Researcher: The target is YcgE, an HTH-type transcriptional repressor from Bacteroidota, or possibly one domain of it. Its sequence is: MPYKEPKIEKLFYSMGEVADMFNINASTIRYWEKHFDHLKPRKNNKGNRQFTQKDLDDLKVIYHLLKERGLTIKGAKSKLKQNKNDVVENTEIVERLQKIKSMLNEVKENL

The starting binder is a nanobody: EVQLVESGGGLVQPGRSLTLSCAASGFTSSIDAMGWYRQAPGKQRELVAAILGRRTYYADSVKGRFTISRDNAKNSIYLQMNSLRPEDTALYYCAKSKLGGGYYTSEERYAYWGQGTQVTVSS

Co-folded model of the target and the binder:
């Protein structure tokens, strides 16, 4: 029986992996950490950052505000304070609805 | 609502090339994962290639022959298929994830699917 690699979701991502996922420089991510207090990835014993899925979700919101909507750092901070639930809820709602739709499509296909 | 429309399929001879396109409309983000799946008759759907930012994935059966690319300005991905073989005959689906970054090679991460475009490789 041929070897088949298991499908294992990573618990942590490196700075390099995250920079690749977002197509930005690691220096940009470090700069955003300085300016956005809620973006605080843990560091391992060697001082290397360990990004969780929550950290990626936080980065996605920051990326959207700065790179897709074109806000300044100040503008993005202000938007997060004034409209936090709207921005975060919409992203989380969309992601959760996608998962539910995928599960419903699987049920539909097996009828 | 996100909609994905594939194009570029057709009948080609073995050894020839074909380019598939997928245009995304609706709510989209340049940092969502996108990918190409394929399903031959009687087979399970399999991941062919995926892209997330600068990261790419290819199935072993297509490495070196297929290239995925992304044009964020057009909200589109492409699959350049070179050196086509009869085994590449399948219905090719475009898929898009909205679960954030990270894990992008599992089918369960893809919430949006196109209708598919047929690729047939035959003499």
């Amino acid at each position: 029986m041929p070897y088949k690699e298991p499908k294992i979701e990573k618990l942590f991502y490196s700075m390099g992996e995250v920079a690749d996922m977002f197509n930005i420089n690691a220096s940009t991510i470090r700069y955003w950490e300085k300016h956005f207090d809620h973006l605080k990835p843990r560091k391992n014993n060697k001082g290397n950052r360990q990004f969780t899925q929550k950290d990626l979700d936080d980065l996605k919101v920051i990326y959207h505000l700065l790179k897709e909507r074109g806000l300044t750092i100040k503008g993005a901070k202000s938007k997060l304070k004034q409209n936090k639930n709207d921005v975060v809820e919409n992203t989380e709602i969309v992601e959760r609805l996608q998962k539910i739709k995928s599960m419903l499509n699987e049920v539909k296909e097996n009828l | 609502e996100v909609q994905l429309v594939e194009s570029g399929g057709g009948l080609v001879q073995p050894g020839r090339s074909l380019t598939l396109s997928c245009a995304a409309s609706g709510f989209t983000s340049s940092i969502d994962a996108m990918g190409w799946y394929r399903q031959a008759p009687g087979k399970q759907r399999e991941l062919v290639a995926a892209i997330l930012g600068r990261r790419t994935y290819y199935a072993d059966s297509v490495k070196g022959r297929f290239t995925i690319s992304r044009d964020n300005a057009k909200n589109s991905i492409y699959l350049q298929m070179n050196s086509l073989r009869p085994e590449d005959t399948a219905l090719y689906y475009c898929a898009k994830s909205k679960l954030g970054g990270g894990y992008y090679t599992s089918e369960e991460r893809y919430a949006y699917w196109g209708q598919g475009t047929q690729v047939t490789v035959s003499s």

Where does it sit?

Modeller: On a site made of helices and loops. All structures here are computed, and every verdict on binding is a prediction, not a measurement. Numbering runs sequentially along each chain, without an antibody scheme.

The binder's CDR1 loop meets target Phe22, Lys60, Tyr63 and Glu68. CDR2 lies around target Asp20 and Met21, and CDR3 reaches target Glu9 and Tyr13.

Researcher: What do L99G, G100F and S106R do in CDR3?

Modeller: This mutant is predicted to bind better and becomes the parent sequence. Binder Gly100 only grazes the target, whereas Phe100 rests against target Met21, Phe22 and Lys60, with a backbone hydrogen bond to Gln53. Binder Gly99 and Arg106 make little contact. The pose shifts, costing a hydrogen bond to target Tyr63 and a salt bridge to Glu17. Covering a hydrophobic patch with a ring plausibly outweighs those losses, though no change is isolated.

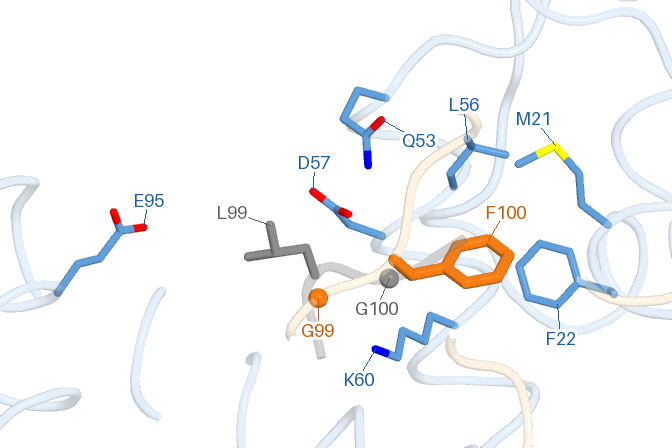
G100F and L99G near target Met21, Phe22 and Lys60, with old side chains gray, new ones orange and target residues blue. Throughout, dashed lines are the polar contacts of just the one model drawn; only those that persist from model to model count as bonds in the text.

Researcher: What about G102P, in the same loop?

Modeller: It comes out ahead in the prediction and is kept. The glycine skims target Tyr13 and Met21, while proline packs against both. Binder Tyr103 and Arg106 gain hydrogen bonds to the target backbone, and binder Arg55 regains its salt bridge to target Glu17. Proline probably helps by adding nonpolar surface and stiffening the loop.

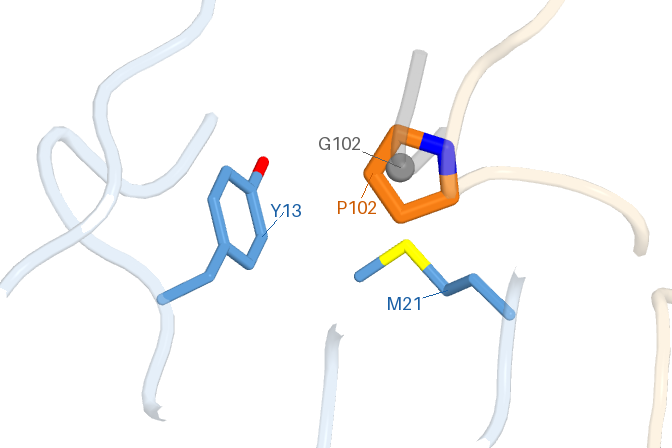
G102P beside target Tyr13 and Met21.

Researcher: And S29N and I31V in CDR1, with Y104F in CDR3?

Modeller: That mutant is predicted to bind worse, so it is dropped. Binder Asn29 sits closer against target Glu68 than serine does, Val31 keeps isoleucine's partners, and Phe104 adds packing against target Tyr3. However, binder Arg109 loses its salt bridge to target Glu9, which may contribute.

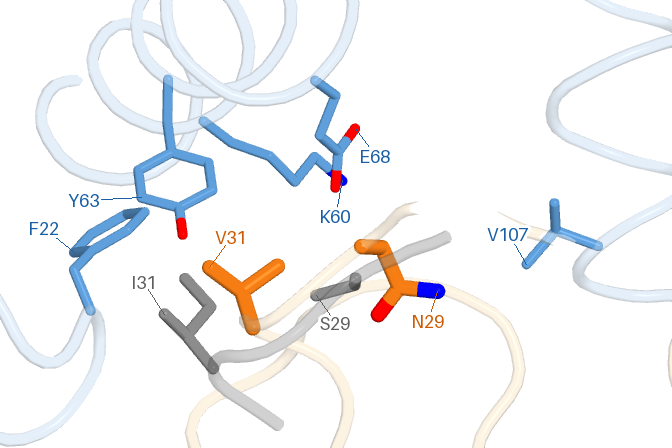
I31V and S29N near target Phe22, Tyr63 and Glu68.

Researcher: How does I31V fare alone?

Modeller: It comes out behind in the prediction, and Ile31 stays. Both side chains contact target Phe22 and Tyr63, and valine also meets Lys60. CDR1 gains hydrogen bonds, while binder Arg55 loses its salt bridge to target Glu17. These mixed shifts don't clearly explain the result.

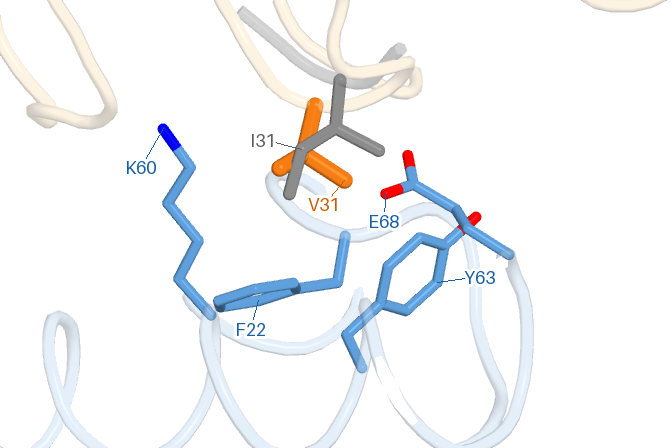
I31V among target Phe22, Lys60 and Tyr63.

Researcher: Take T56I in CDR2, with S97T, Y104F and R109K in CDR3.

Modeller: The mutant is predicted to bind better, and all four changes carry forward. Binder Phe104 keeps tyrosine's backbone hydrogen bond to target Glu5 and adds packing against target Tyr3. That ring also gains contacts from binder Arg55, Pro102 and, faintly, Ile56. Binder Lys109 preserves the salt bridge to target Glu9, and position 97 still has no lasting contact. Gathering around target Tyr3 may be the benefit, but no single change can claim it.

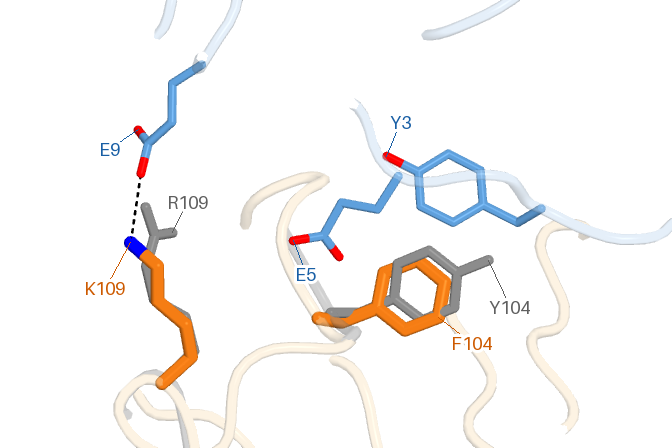
Y104F and R109K near target Tyr3, Glu5 and Glu9, with the old binder laid onto the new pose.

Researcher: What happens with I31L, F100R and Y103R?

Modeller: They come out far behind in the prediction and are discarded. The mutant has no reliable placement, so only the old contacts offer clues. Binder Phe100 covers target Met21 and Phe22, and binder Tyr103 lies along the target's N-terminal loop. Arginine probably replaces those rings poorly, especially beside the positive target Lys60.

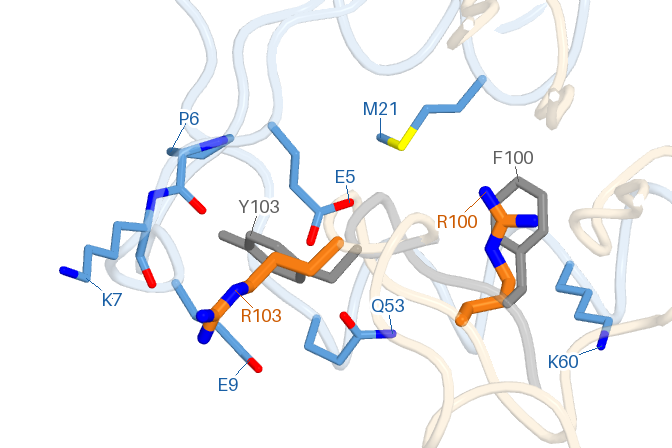
Y103R and F100R overlaid on the parent's pose, near target Glu9, Met21 and Lys60.

Researcher: And S29L, T105N and R106S?

Modeller: This mutant is predicted to bind far worse, with no dependable pose, so the parent sequence stands. There, binder Thr105 hydrogen-bonds to target Glu5, while binder Arg106 now pairs with target Glu5 and Glu9 and bonds to the backbone of Pro6 and Lys7. Serine likely lacks the reach and charge for this acidic stretch.

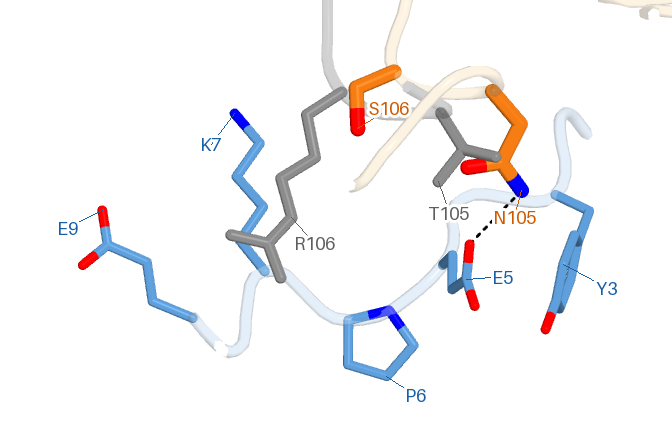
R106S and T105N near target Glu5, Pro6 and Glu9.

Researcher: How about L52W, P102K and Y103L?

Modeller: They fall far behind in the prediction and aren't kept. The new contacts are uncertain. In the parent sequence, Leu52 and Pro102 both touch target Met21, where tryptophan and lysine might crowd the fit. Leucine at binder position 103 also cannot make tyrosine's hydrogen bond to the backbone of target Lys10.

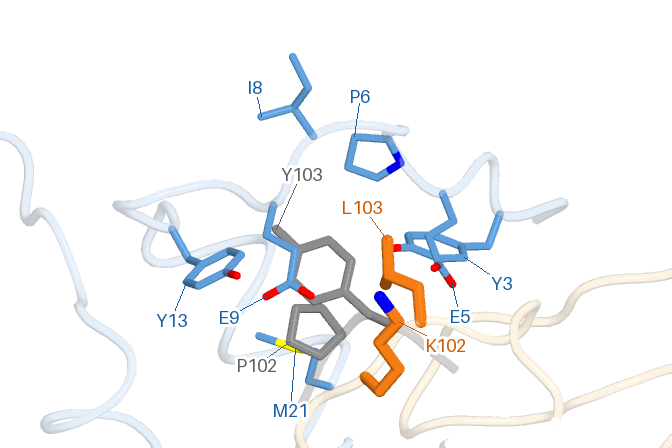
P102K and Y103L overlaid on the parent's pose, near target Glu9, Tyr13 and Met21.

Researcher: What do D32E, F100E and R106M give?

Modeller: A mutant predicted to bind far worse, which cannot be placed with confidence and is set aside. Binder Asp32 pairs with target Lys60, and glutamate keeps that charge. The other changes look more disruptive: one puts an acid where binder Phe100 covers hydrophobic residues, and the other removes a positive charge facing target Glu5 and Glu9.

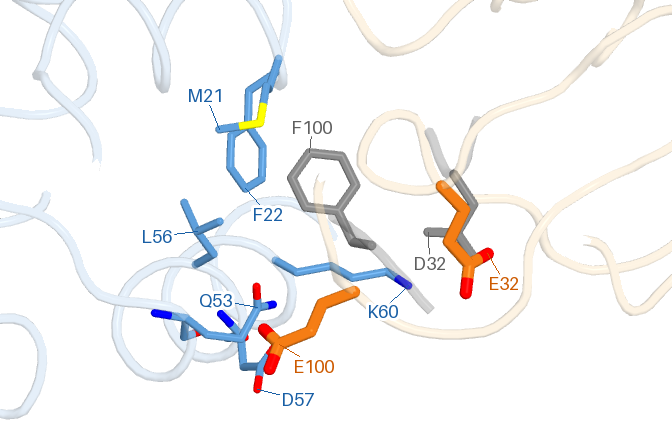
F100E and D32E overlaid on the parent's pose, near target Met21, Phe22 and Lys60.

Researcher: What about S29N and I31V together with G101V?

Modeller: This mutant comes out ahead in the prediction and becomes the parent sequence. Binder Asn29 settles against target Lys60, which serine only brushes, and binder Val31 trades target Phe22 for Lys60. Binder Val101 has no stable contact itself. Elsewhere, binder Gly53 gains a backbone hydrogen bond with target Met21, and binder Phe100 and Pro102 reach target Leu56, giving up contacts with Lys60 and Tyr3.

Since I31V alone is unfavorable in an earlier parent sequence, context seems to matter. Val101 may reshape CDR3, but its effect isn't isolated.

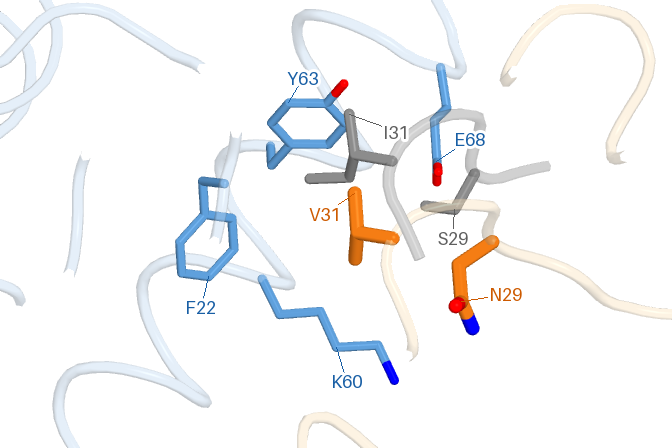
I31V and S29N near target Phe22, Lys60 and Tyr63.

Researcher: And N29S, F100L and K109Y?

Modeller: They are predicted to bind far worse as a set and are dropped. Binder Leu100 retains target Phe22 and Leu56 but loses phenylalanine's contacts with Met21 and Gln53. Binder Tyr109 cannot form lysine's salt bridge to target Glu9. Binder Ser29 gains a hydrogen bond to target Glu68, apparently too little to compensate.

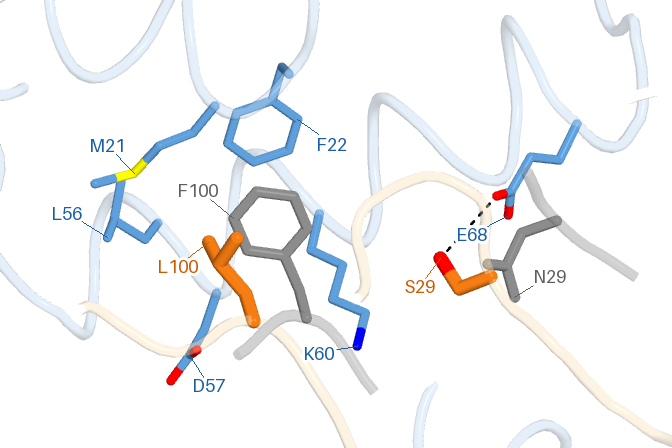
F100L and N29S near target Met21, Phe22, Leu56 and Glu68.

Researcher: How do L52P, R55Y and Y103F fare?

Modeller: They come out far behind in the prediction, without a trustworthy pose, and the parent sequence stays. Replacing binder Arg55 removes the charge paired with target Glu17, and binder Phe103 lacks the hydroxyl that bonds to target Lys10's backbone. Proline could also distort CDR2 beside target Met21.

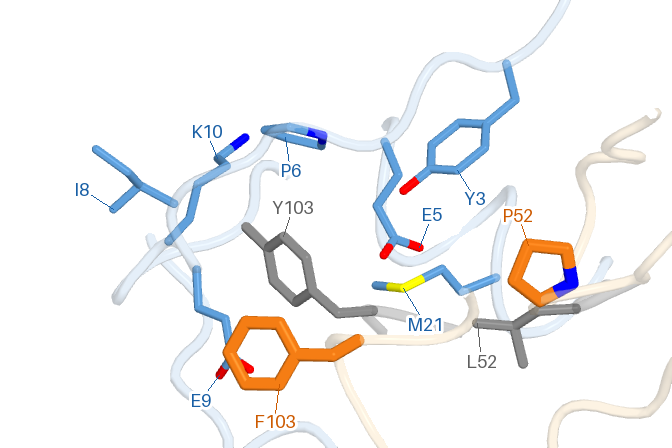
Y103F and L52P overlaid on the parent's pose, near target Glu9, Lys10 and Met21.

Researcher: What does N29R do by itself?

Modeller: The mutant is predicted to bind far worse, so Asn29 remains. Asparagine rests against target Lys60, whereas arginine only grazes target His64 and Glu68. Despite some new contacts elsewhere, all three binder loops lose backbone hydrogen bonds, to target His64, Met21 and Gln53. A long, positive side chain may sit badly beside target Lys60 and unsettle the wider interface.

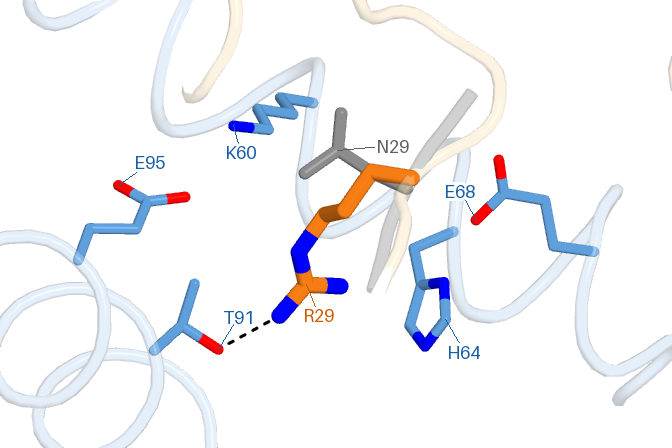
N29R near target Lys60, His64 and Glu68.

Researcher: Consider L52D, Y103F and R106G.

Modeller: That combination lands far behind in the prediction and is discarded, its pose unresolved. It puts a charge where binder Leu52 meets the nonpolar target Met21, removes binder Tyr103's hydroxyl, and deletes the arginine bridging target Glu5 and Glu9. Any of these could matter.

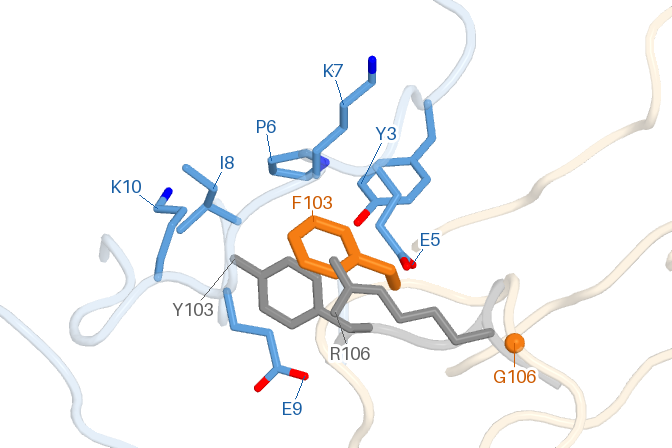
Y103F and R106G overlaid on the parent's pose, near target Glu5, Glu9 and Lys10.

Researcher: And T28Y, L52F, P102W and Y103K?

Modeller: This mutant is predicted to bind far worse and isn't kept. No convincing pose emerges. Binder Pro102 fits against target Tyr13, Met21 and Leu56, where tryptophan may be too bulky. Lysine probably cannot reproduce binder Tyr103's broad contact with the target's N-terminal loop.

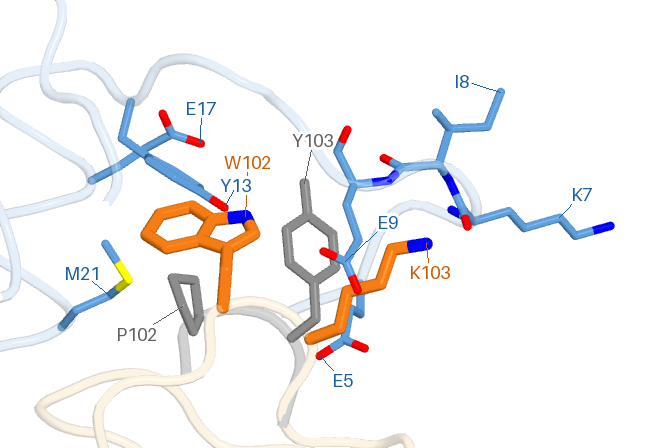
Y103K and P102W overlaid on the parent's pose, near target Glu9, Tyr13 and Met21.

Researcher: What about F100G, P102G and K109R, which restore starting residues?

Modeller: They come out far behind in the prediction, so the parent sequence holds. Both glycines merely skim the surface that phenylalanine and proline cover, although binder Val101 now meets target Met21 and Phe22. Binder Arg109 keeps its salt bridge to target Glu9, while binder Arg106 loses its own. Lost packing and a floppier loop are likely causes, consistent with the earlier G102P result.

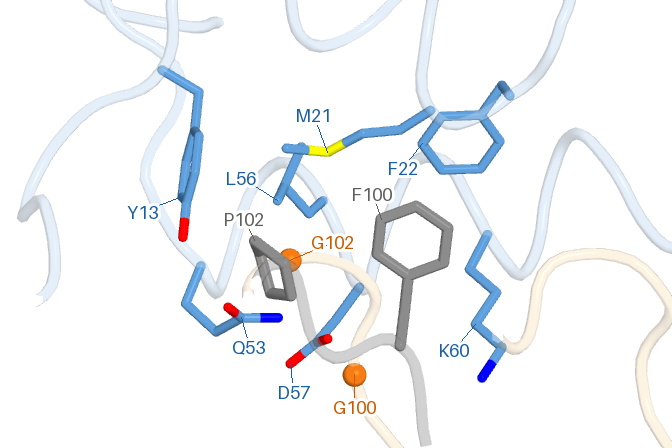
P102G and F100G near target Tyr13, Met21, Phe22 and Leu56.

Researcher: What comes of S30K, G53W and R54F?

Modeller: The mutant is predicted to bind far worse, lacks a reliable pose and is dropped. Binder Arg54 forms a salt bridge with target Asp20 and hydrogen bonds to Asn23 and the backbone of Ala19 and Ile24, which a phenyl ring cannot supply. Tryptophan may also crowd the spot where binder Gly53 meets target Met21's backbone, and lysine may disturb binder Ser30's bonds to target Glu68.

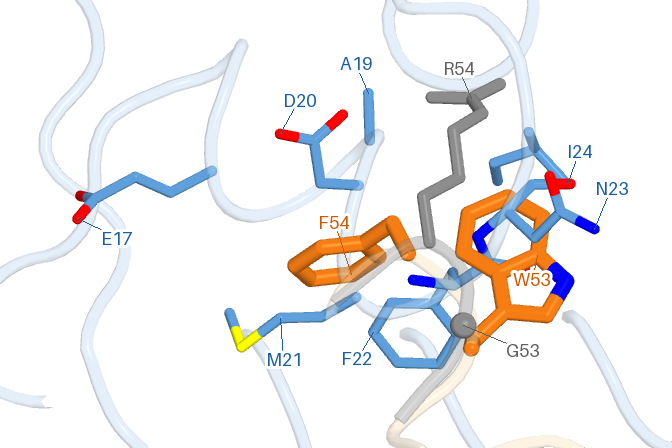
R54F and G53W overlaid on the parent's pose, near target Asp20, Met21 and Asn23.

Researcher: And G53D, I56L, K98G and R106K?

Modeller: They come out far behind in the prediction, with placement uncertain, and aren't adopted. Binder Ile56 and Lys98 have little or no target contact, so suspicion falls more on the other changes. Binder Asp53 brings an acid near target Asp20, and lysine, although positive, may not match binder Arg106's spread of hydrogen bonds.

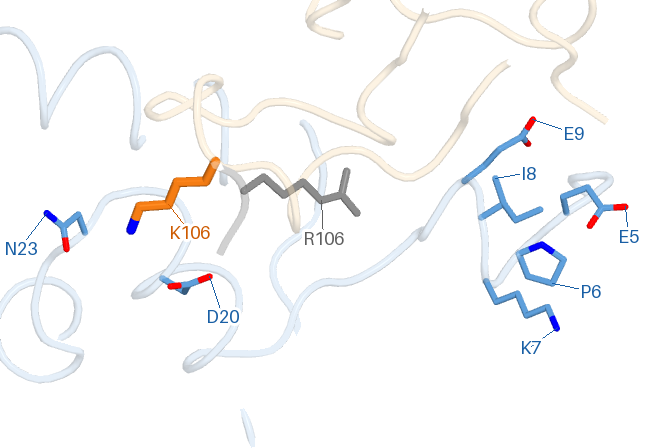
R106K near target Glu5, Pro6, Lys7 and Glu9.

Researcher: Which design is best overall?

Modeller: The one carrying S29N, I31V, T56I, S97T, L99G, G100F, G101V, G102P, Y104F, S106R and R109K. It has a confidently modelled interface and is predicted to bind far better than the start: EVQLVESGGGLVQPGRSLTLSCAASGFTNSVDAMGWYRQAPGKQRELVAAILGRRIYYADSVKGRFTISRDNAKNSIYLQMNSLRPEDTALYYCAKTKGFVPYFTREEKYAYWGQGTQVTVSS

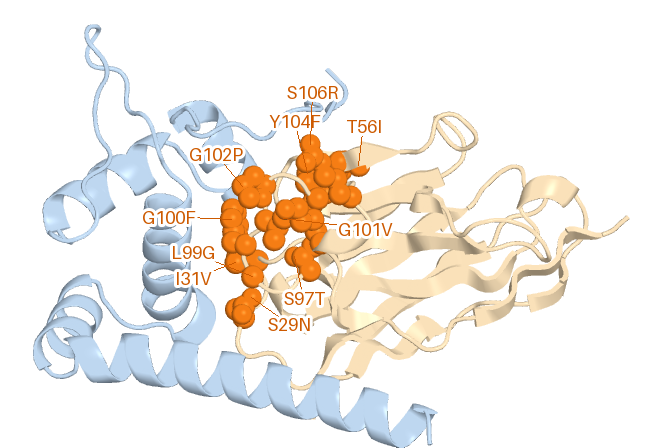
The final complex, with the target pale blue, the binder pale orange and side chains that differ from the start as orange spheres.

Researcher: So what does this target want from a binder?

Modeller: The predictions favor nonpolar cover for target Tyr13, Met21, Phe22 and Leu56, supplied by an aromatic ring at binder position 100, proline at 102 and leucine at 52. Along the target's N-terminal loop, they favor binder Tyr103 and Phe104 for packing, Thr105 for hydrogen bonds, and positive Arg106 and Lys109 facing the glutamates.

In CDR2, the favored design keeps a small Gly53, with Arg54 and Arg55 paired to target Asp20 and Glu17. In CDR1, compact Asn29 and acidic Asp32 meet target Lys60, and binder Ser30 bonds to target Glu68.

The predictions argue against arginine at binder position 29, charges or extra bulk around the hydrophobic patch, shrinking Phe100, and replacing Tyr103 or the arginines at 54, 55 and 106. Only G102P, I31V and N29R appear alone, so the other preferences are inferences from grouped changes and modelled contacts.